User: The target is a DUF433 domain-containing protein from Rhodohalobacter.

Target sequence: MAPGNNPIEKRKDVLGGTPVFKSTRVPVSTFFEYLELGHTINDFLNDFPTVSREQAIQVLEKFKDQLLQPQ

Starting antibody Fv, with heavy (HC) and light (LC) chains each numbered sequentially: VH: DVQLQESGPGLVKPSQSLSLTCSVTGYSNRRFHLWNWIRQFPGNKLEWMGYIEFRGLTEYNPSLKNRVSITRDTSKNQFFLKLNSVTAEDTARYYCTRQTDYALYWGQGTLVTVSA VL: DIVMTQSQKFMSTSVGDRVSITCKASQNIDNFLAWYQQKPGQSPKLLIYSTSRRATGVPDRFTGSGSGTDFTLTINNMKSEDLADYFCQQQYSETLTFGAGTKLELK

Advisor: All structures and outcomes here are computed rather than measured, with each effect coming from a comparison of predicted interfaces.

User: What happens with HC D101I and LC Q91W?

Advisor: The pair is predicted to be highly damaging. In the starting design, HC Asp101 in CDR-H3 lies against the target's Val26, Phe48 and Thr50 and hydrogen-bonds to Thr50, while LC Gln91 in CDR-L3 meets the target's Arg25. Isoleucine cannot make those side-chain bonds and tryptophan may crowd the site, but the variant has no reliable pose to show which matters.

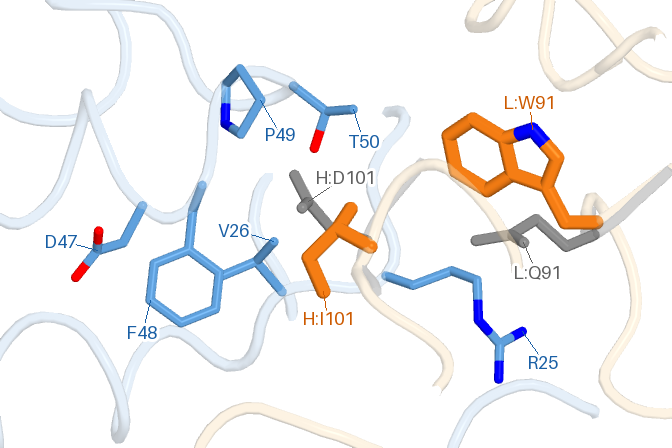
HC D101I and LC Q91W laid onto the earlier pose near target Arg25, Phe48 and Thr50, with old side chains gray, new ones orange and target residues blue. Here and below, any dashes link polar atoms that lie close in one sampled model; the discussion ignores those that don't recur across predictions.

User: How about HC R31K with LC D30S?

Advisor: The modelled interaction is essentially unchanged. HC position 31 in CDR-H1 loses its salt bridge to the target's Glu33, LC position 30 in CDR-L1 no longer grazes the target's Ser23, and LC Phe32 leaves Arg25. These contacts seem dispensable here, and the start remains the running best.

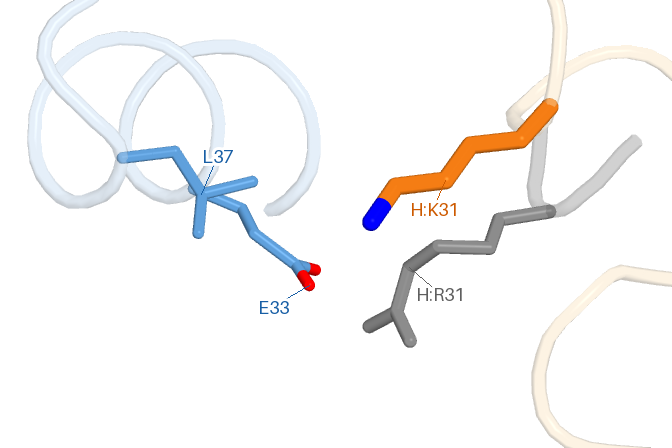
HC R31K near target Glu33 and Leu37.

User: And HC Y102E with LC F32Y?

Advisor: The modelled interaction gets much weaker. HC Tyr102 normally rests on the target's Pro49, and LC Phe32 covers target residues Ser23, Thr24 and Arg25. Replacing a ring with a charge could spoil the first contact, and an added hydroxyl the second, but the new pose is too uncertain to tell.

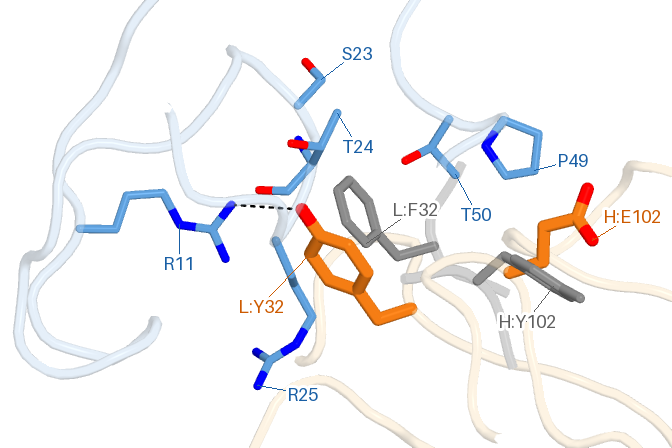
LC F32Y and HC Y102E near target Ser23, Thr24, Arg25 and Pro49.

User: What does HC R31K do alone?

Advisor: It is predicted to be tolerated, with no real gain. Lysine keeps the positive charge but trades the Glu33 salt bridge for a glancing contact with the target's Asp47, again suggesting that the bridge contributes little.

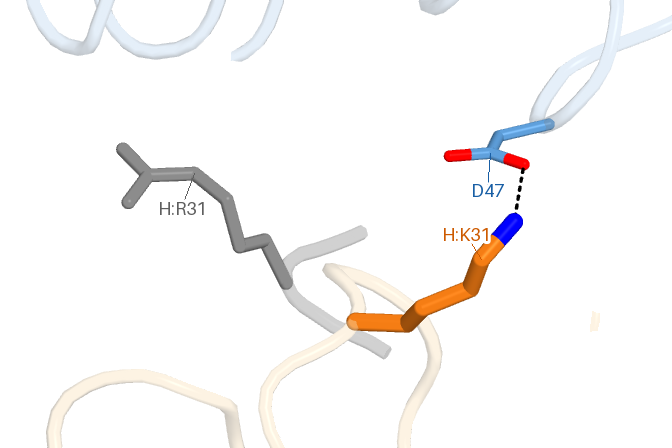
HC R31K near target Asp47, with the old binder laid onto the new pose.

User: What about LC S93P?

Advisor: This is predicted to be damaging. The backbone of LC Ser93 hydrogen-bonds to the target's Arg25. Proline restricts backbone shape and may distort CDR-L3, though no dependable pose shows this.

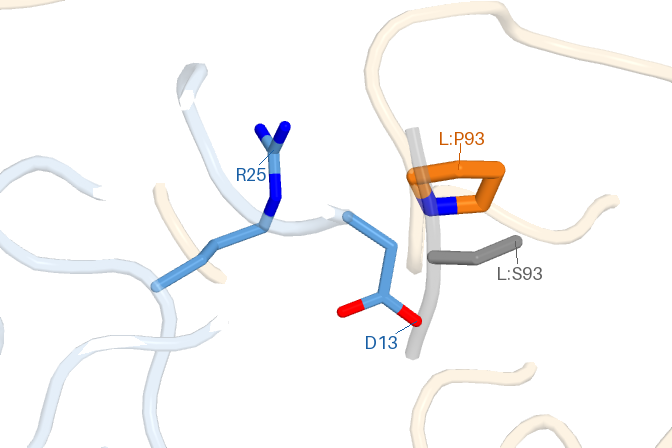
LC S93P near target Asp13 and Arg25.

User: And LC E94D?

Advisor: The modelled interaction gets much stronger. Like glutamate, LC Asp94 touches the target's Asp13 and Val14 and hydrogen-bonds to the backbone at Asp13 and Leu15. It adds a salt bridge to Arg25, and LC Ser93 settles against Asp13. The shorter side chain apparently places its charge where it can serve both the target loop and the arginine. This becomes the running best.

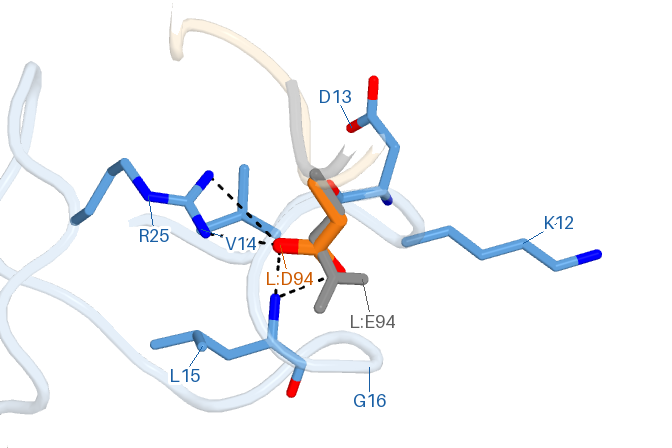
LC E94D near target Asp13, Val14, Leu15 and Arg25.

User: On that background, what do HC F32W and LC D94E do?

Advisor: They are predicted to be very damaging. HC Phe32 sits against the target's Thr30, Glu33, Tyr34 and Phe48, and tryptophan extends this to Leu37. However, LC Glu94 gives up the Arg25 salt bridge, and LC Ser93 leaves Asp13. Undoing the previous edit probably explains much of the loss, so the tryptophan's own effect is unclear.

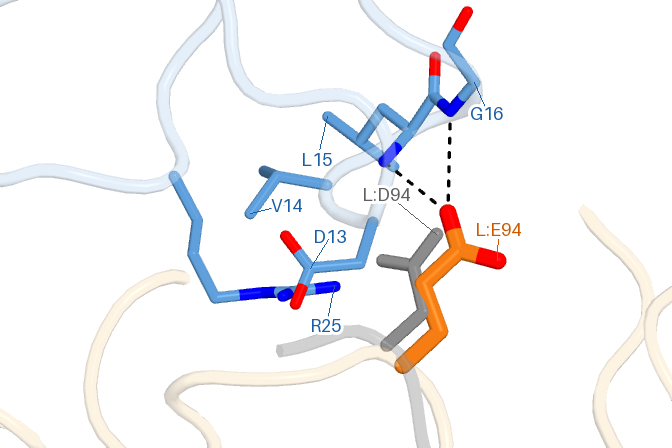
LC D94E near target Asp13, Leu15, Gly16 and Arg25.

User: How do LC Y92L and D94Q compare?

Advisor: The modelled interaction is far weaker. LC Leu92 still touches the target's Arg11, but its backbone hydrogen bond shifts from Arg11 to Arg25. Neutral LC Gln94 offers Arg25 only a hydrogen bond and lets go of the Asp13 to Leu15 stretch. HC Leu34 also loses Leu15, and a new salt bridge from LC Asp30 to Arg11 does not compensate.

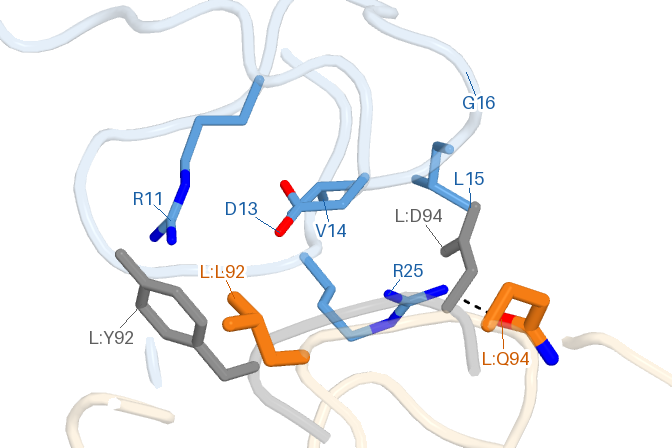
LC D94Q and Y92L near target Arg11, Asp13, Leu15 and Arg25.

User: What about HC Y51R with HC D101N?

Advisor: A large loss is predicted. HC Tyr51 in CDR-H2 only brushes the target's Leu15, and arginine would bring a charge near that nonpolar residue. Asparagine keeps the size of HC Asp101 but changes its charge and bonding options beside Thr50. The pose is unreliable, so neither edit can be singled out.

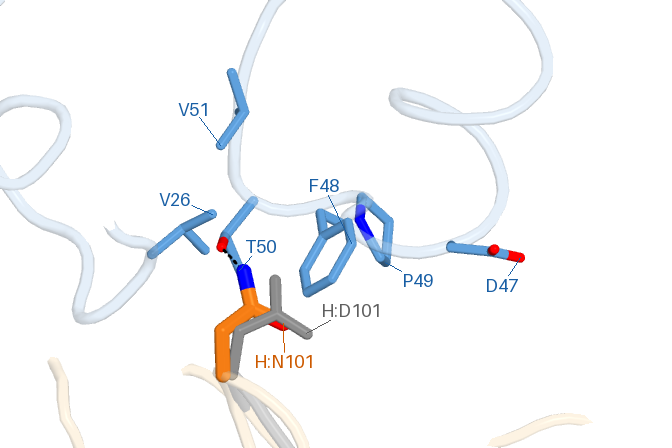
HC D101N near target Val26, Phe48 and Thr50.

User: And HC R31L with LC D94W?

Advisor: The modelled interaction weakens sharply. HC Arg31 only skims the target's Glu33 and Leu37 in the running best, and leucine makes no lasting contact. LC Trp94 keeps just the backbone bond to Asp13. The binder's hold on Arg11, Leu15 and Pro49 also loosens, suggesting that the bulky ring unsettles the wider interface.

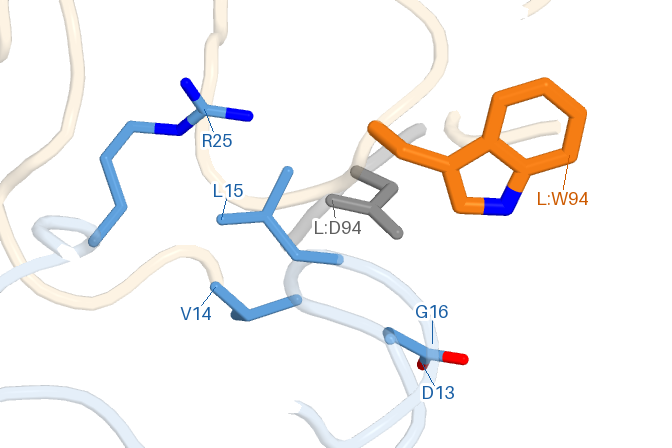
LC D94W near target Asp13, Leu15 and Arg25.

User: What comes of HC N29V with LC D94S?

Advisor: This pair is predicted to be strongly damaging. HC position 29 has no stable target contact before or after. LC Ser94, small and uncharged, loses the target's Asp13 to Leu15 stretch and only grazes Arg25. That likely outweighs new CDR-H1 contacts with the target's Tyr34, Leu37 and Phe48.

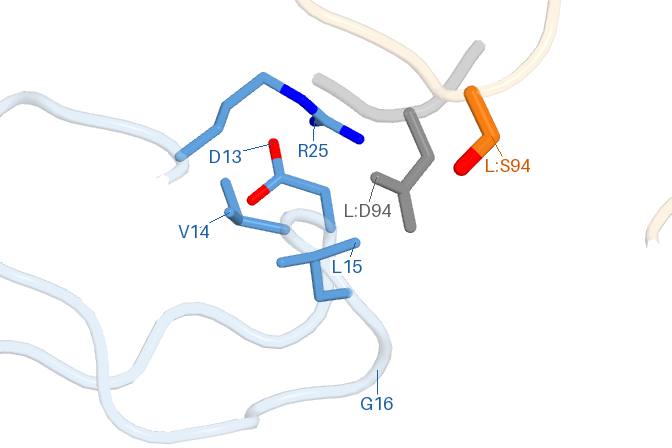
LC D94S near target Asp13, Leu15 and Arg25.

User: What does HC D101W do alone?

Advisor: It makes the modelled interaction much weaker. No trustworthy pose emerges, but tryptophan is probably too large for the space by the target's Val26 and Phe48, and cannot reproduce aspartate's bonds to Thr50.

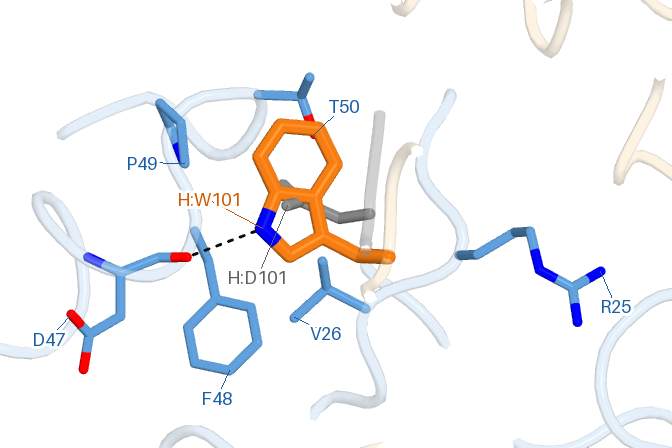
HC D101W near target Val26, Phe48 and Thr50.

User: How about HC L34F with LC Q91R?

Advisor: Together they are predicted to be highly damaging. HC Phe34 touches the target's Leu15, as leucine does. LC Arg91 stays against Arg25 but loses the backbone hydrogen bond that Gln91 makes to it in the running best, and LC Phe32 also leaves Arg25. Repulsion between the arginines is plausible, though the phenylalanine may contribute.

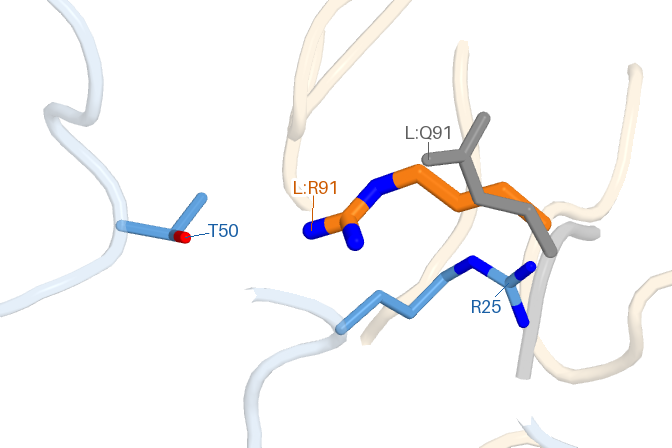
LC Q91R near target Arg25 and Thr50.

User: And HC F32T with LC Y92Q?

Advisor: The modelled interaction drops steeply. HC Thr32 keeps the target's Thr30 and Phe48 but no longer reaches Glu33 or Tyr34. LC Gln92 loses tyrosine's close contact and backbone bond with Arg11, making only light touches nearby. Each edit removes an aromatic surface, and either could be responsible.

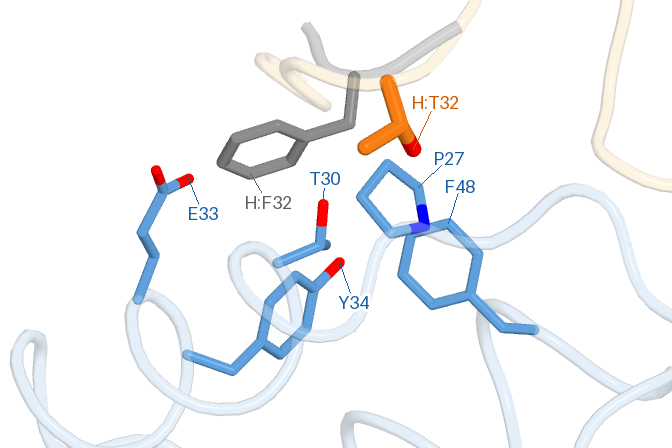
HC F32T near target Thr30, Glu33, Tyr34 and Phe48.

User: What about LC Q91D with LC S93V?

Advisor: The pair is predicted to be advantageous and becomes the running best. LC position 91 keeps its contact and backbone bond with the target's Arg25, and position 93 still meets Asp13, so the contacts do not explain the gain. Extra negative charge near Arg25 could help, as could valine's stiffening of the loop.

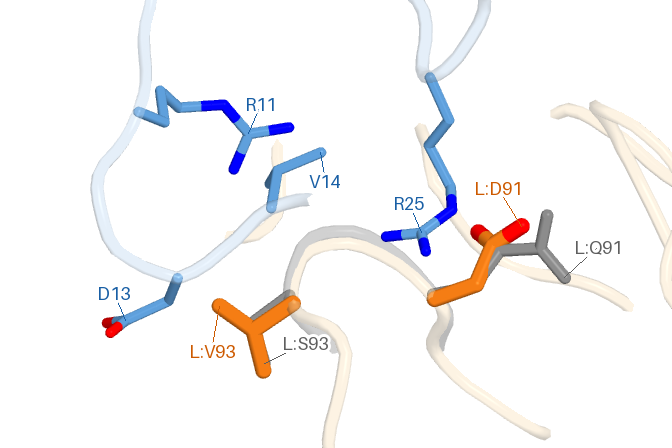
LC S93V and Q91D near target Asp13 and Arg25.

User: With those in place, what does LC D94V do?

Advisor: The modelled interaction becomes far weaker. Valine is close to aspartate in size but nonpolar. It loses the Arg25 salt bridge and the bonds to the target's backbone, merely brushing Asp13, while HC Leu34 loses Leu15. Compactness alone seems insufficient here.

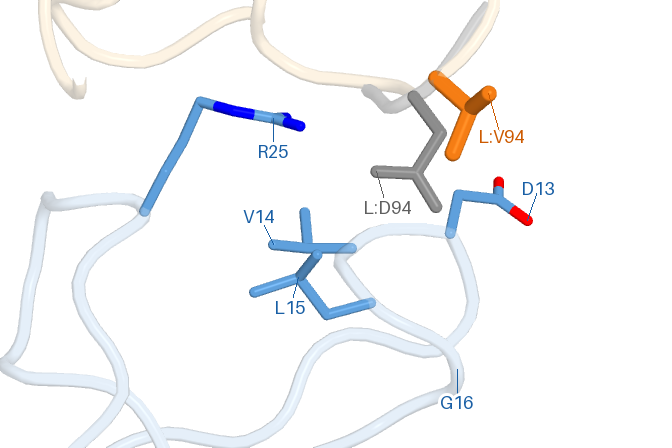
LC D94V near target Asp13, Leu15 and Arg25.

User: And HC L34R with LC D91F?

Advisor: These are predicted to be severely damaging. HC Arg34 gives up the nonpolar contact with the target's Leu15 and brings a positive charge close to Arg25. LC Phe91 keeps its Arg25 contacts but removes a negative charge. Both edits probably make the surroundings less welcoming to that arginine.

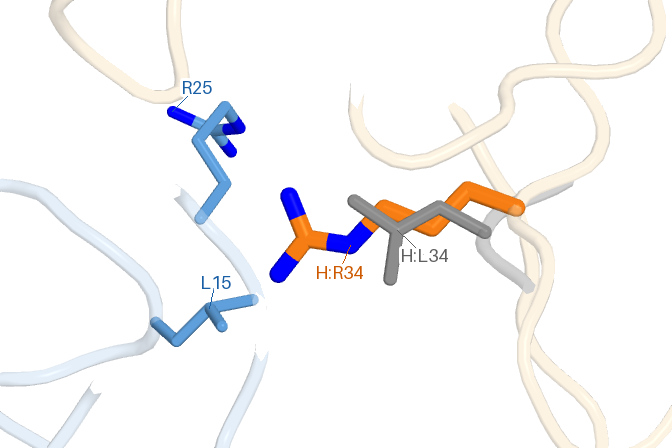
HC L34R near target Leu15 and Arg25.

User: What happens with HC H33Y and LC D30R?

Advisor: The modelled interaction gets stronger, making this the running best. Neither old residue has a consistent target contact. HC Tyr33 now lies against the target's Phe48, and LC Arg30 forms a salt bridge with Glu9, despite sitting near the like-charged Arg11. Either addition could account for the gain.

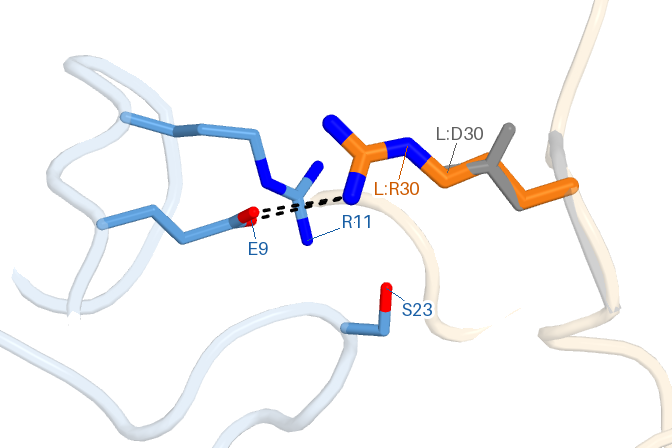
LC D30R near target Glu9, Arg11 and Ser23.

User: Which design is best overall, and what does this target want?

Advisor: The best carries HC H33Y and LC D30R, Q91D, S93V and E94D. Its interface is confidently modelled, and its predicted interaction is much stronger than the start's.

Final sequence: VH: DVQLQESGPGLVKPSQSLSLTCSVTGYSNRRFYLWNWIRQFPGNKLEWMGYIEFRGLTEYNPSLKNRVSITRDTSKNQFFLKLNSVTAEDTARYYCTRQTDYALYWGQGTLVTVSA VL: DIVMTQSQKFMSTSVGDRVSITCKASQNIRNFLAWYQQKPGQSPKLLIYSTSRRATGVPDRFTGSGSGTDFTLTINNMKSEDLADYFCQQDYVDTLTFGAGTKLELK

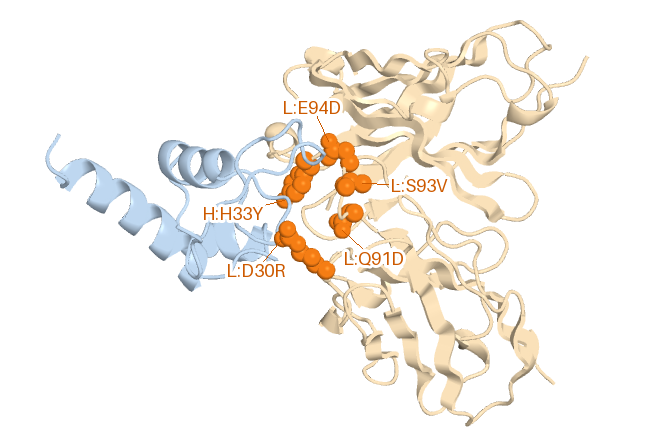
The whole final complex, with the target pale blue, the binder pale orange and side chains that differ from the start as orange spheres.

Most clearly, the predictions favor a short acidic side chain at LC 94, bridging the target's Arg25 and the backbone around Leu15. They also favor keeping HC Asp101 beside Thr50.

Evidence from paired edits is less certain. It supports LC Asp91 with Val93, and HC Tyr33 on the target's Phe48 with LC Arg30 toward Glu9. It also suggests keeping aromatic rings at HC 32, HC 102, LC 32 and LC 92, and leucine at HC 34 against Leu15. HC 31 accepts arginine or lysine.

The predictions argue against longer or uncharged residues at LC 94, bulk at HC 101, proline at LC 93 and, probably, added positive charge beside the target's Arg25.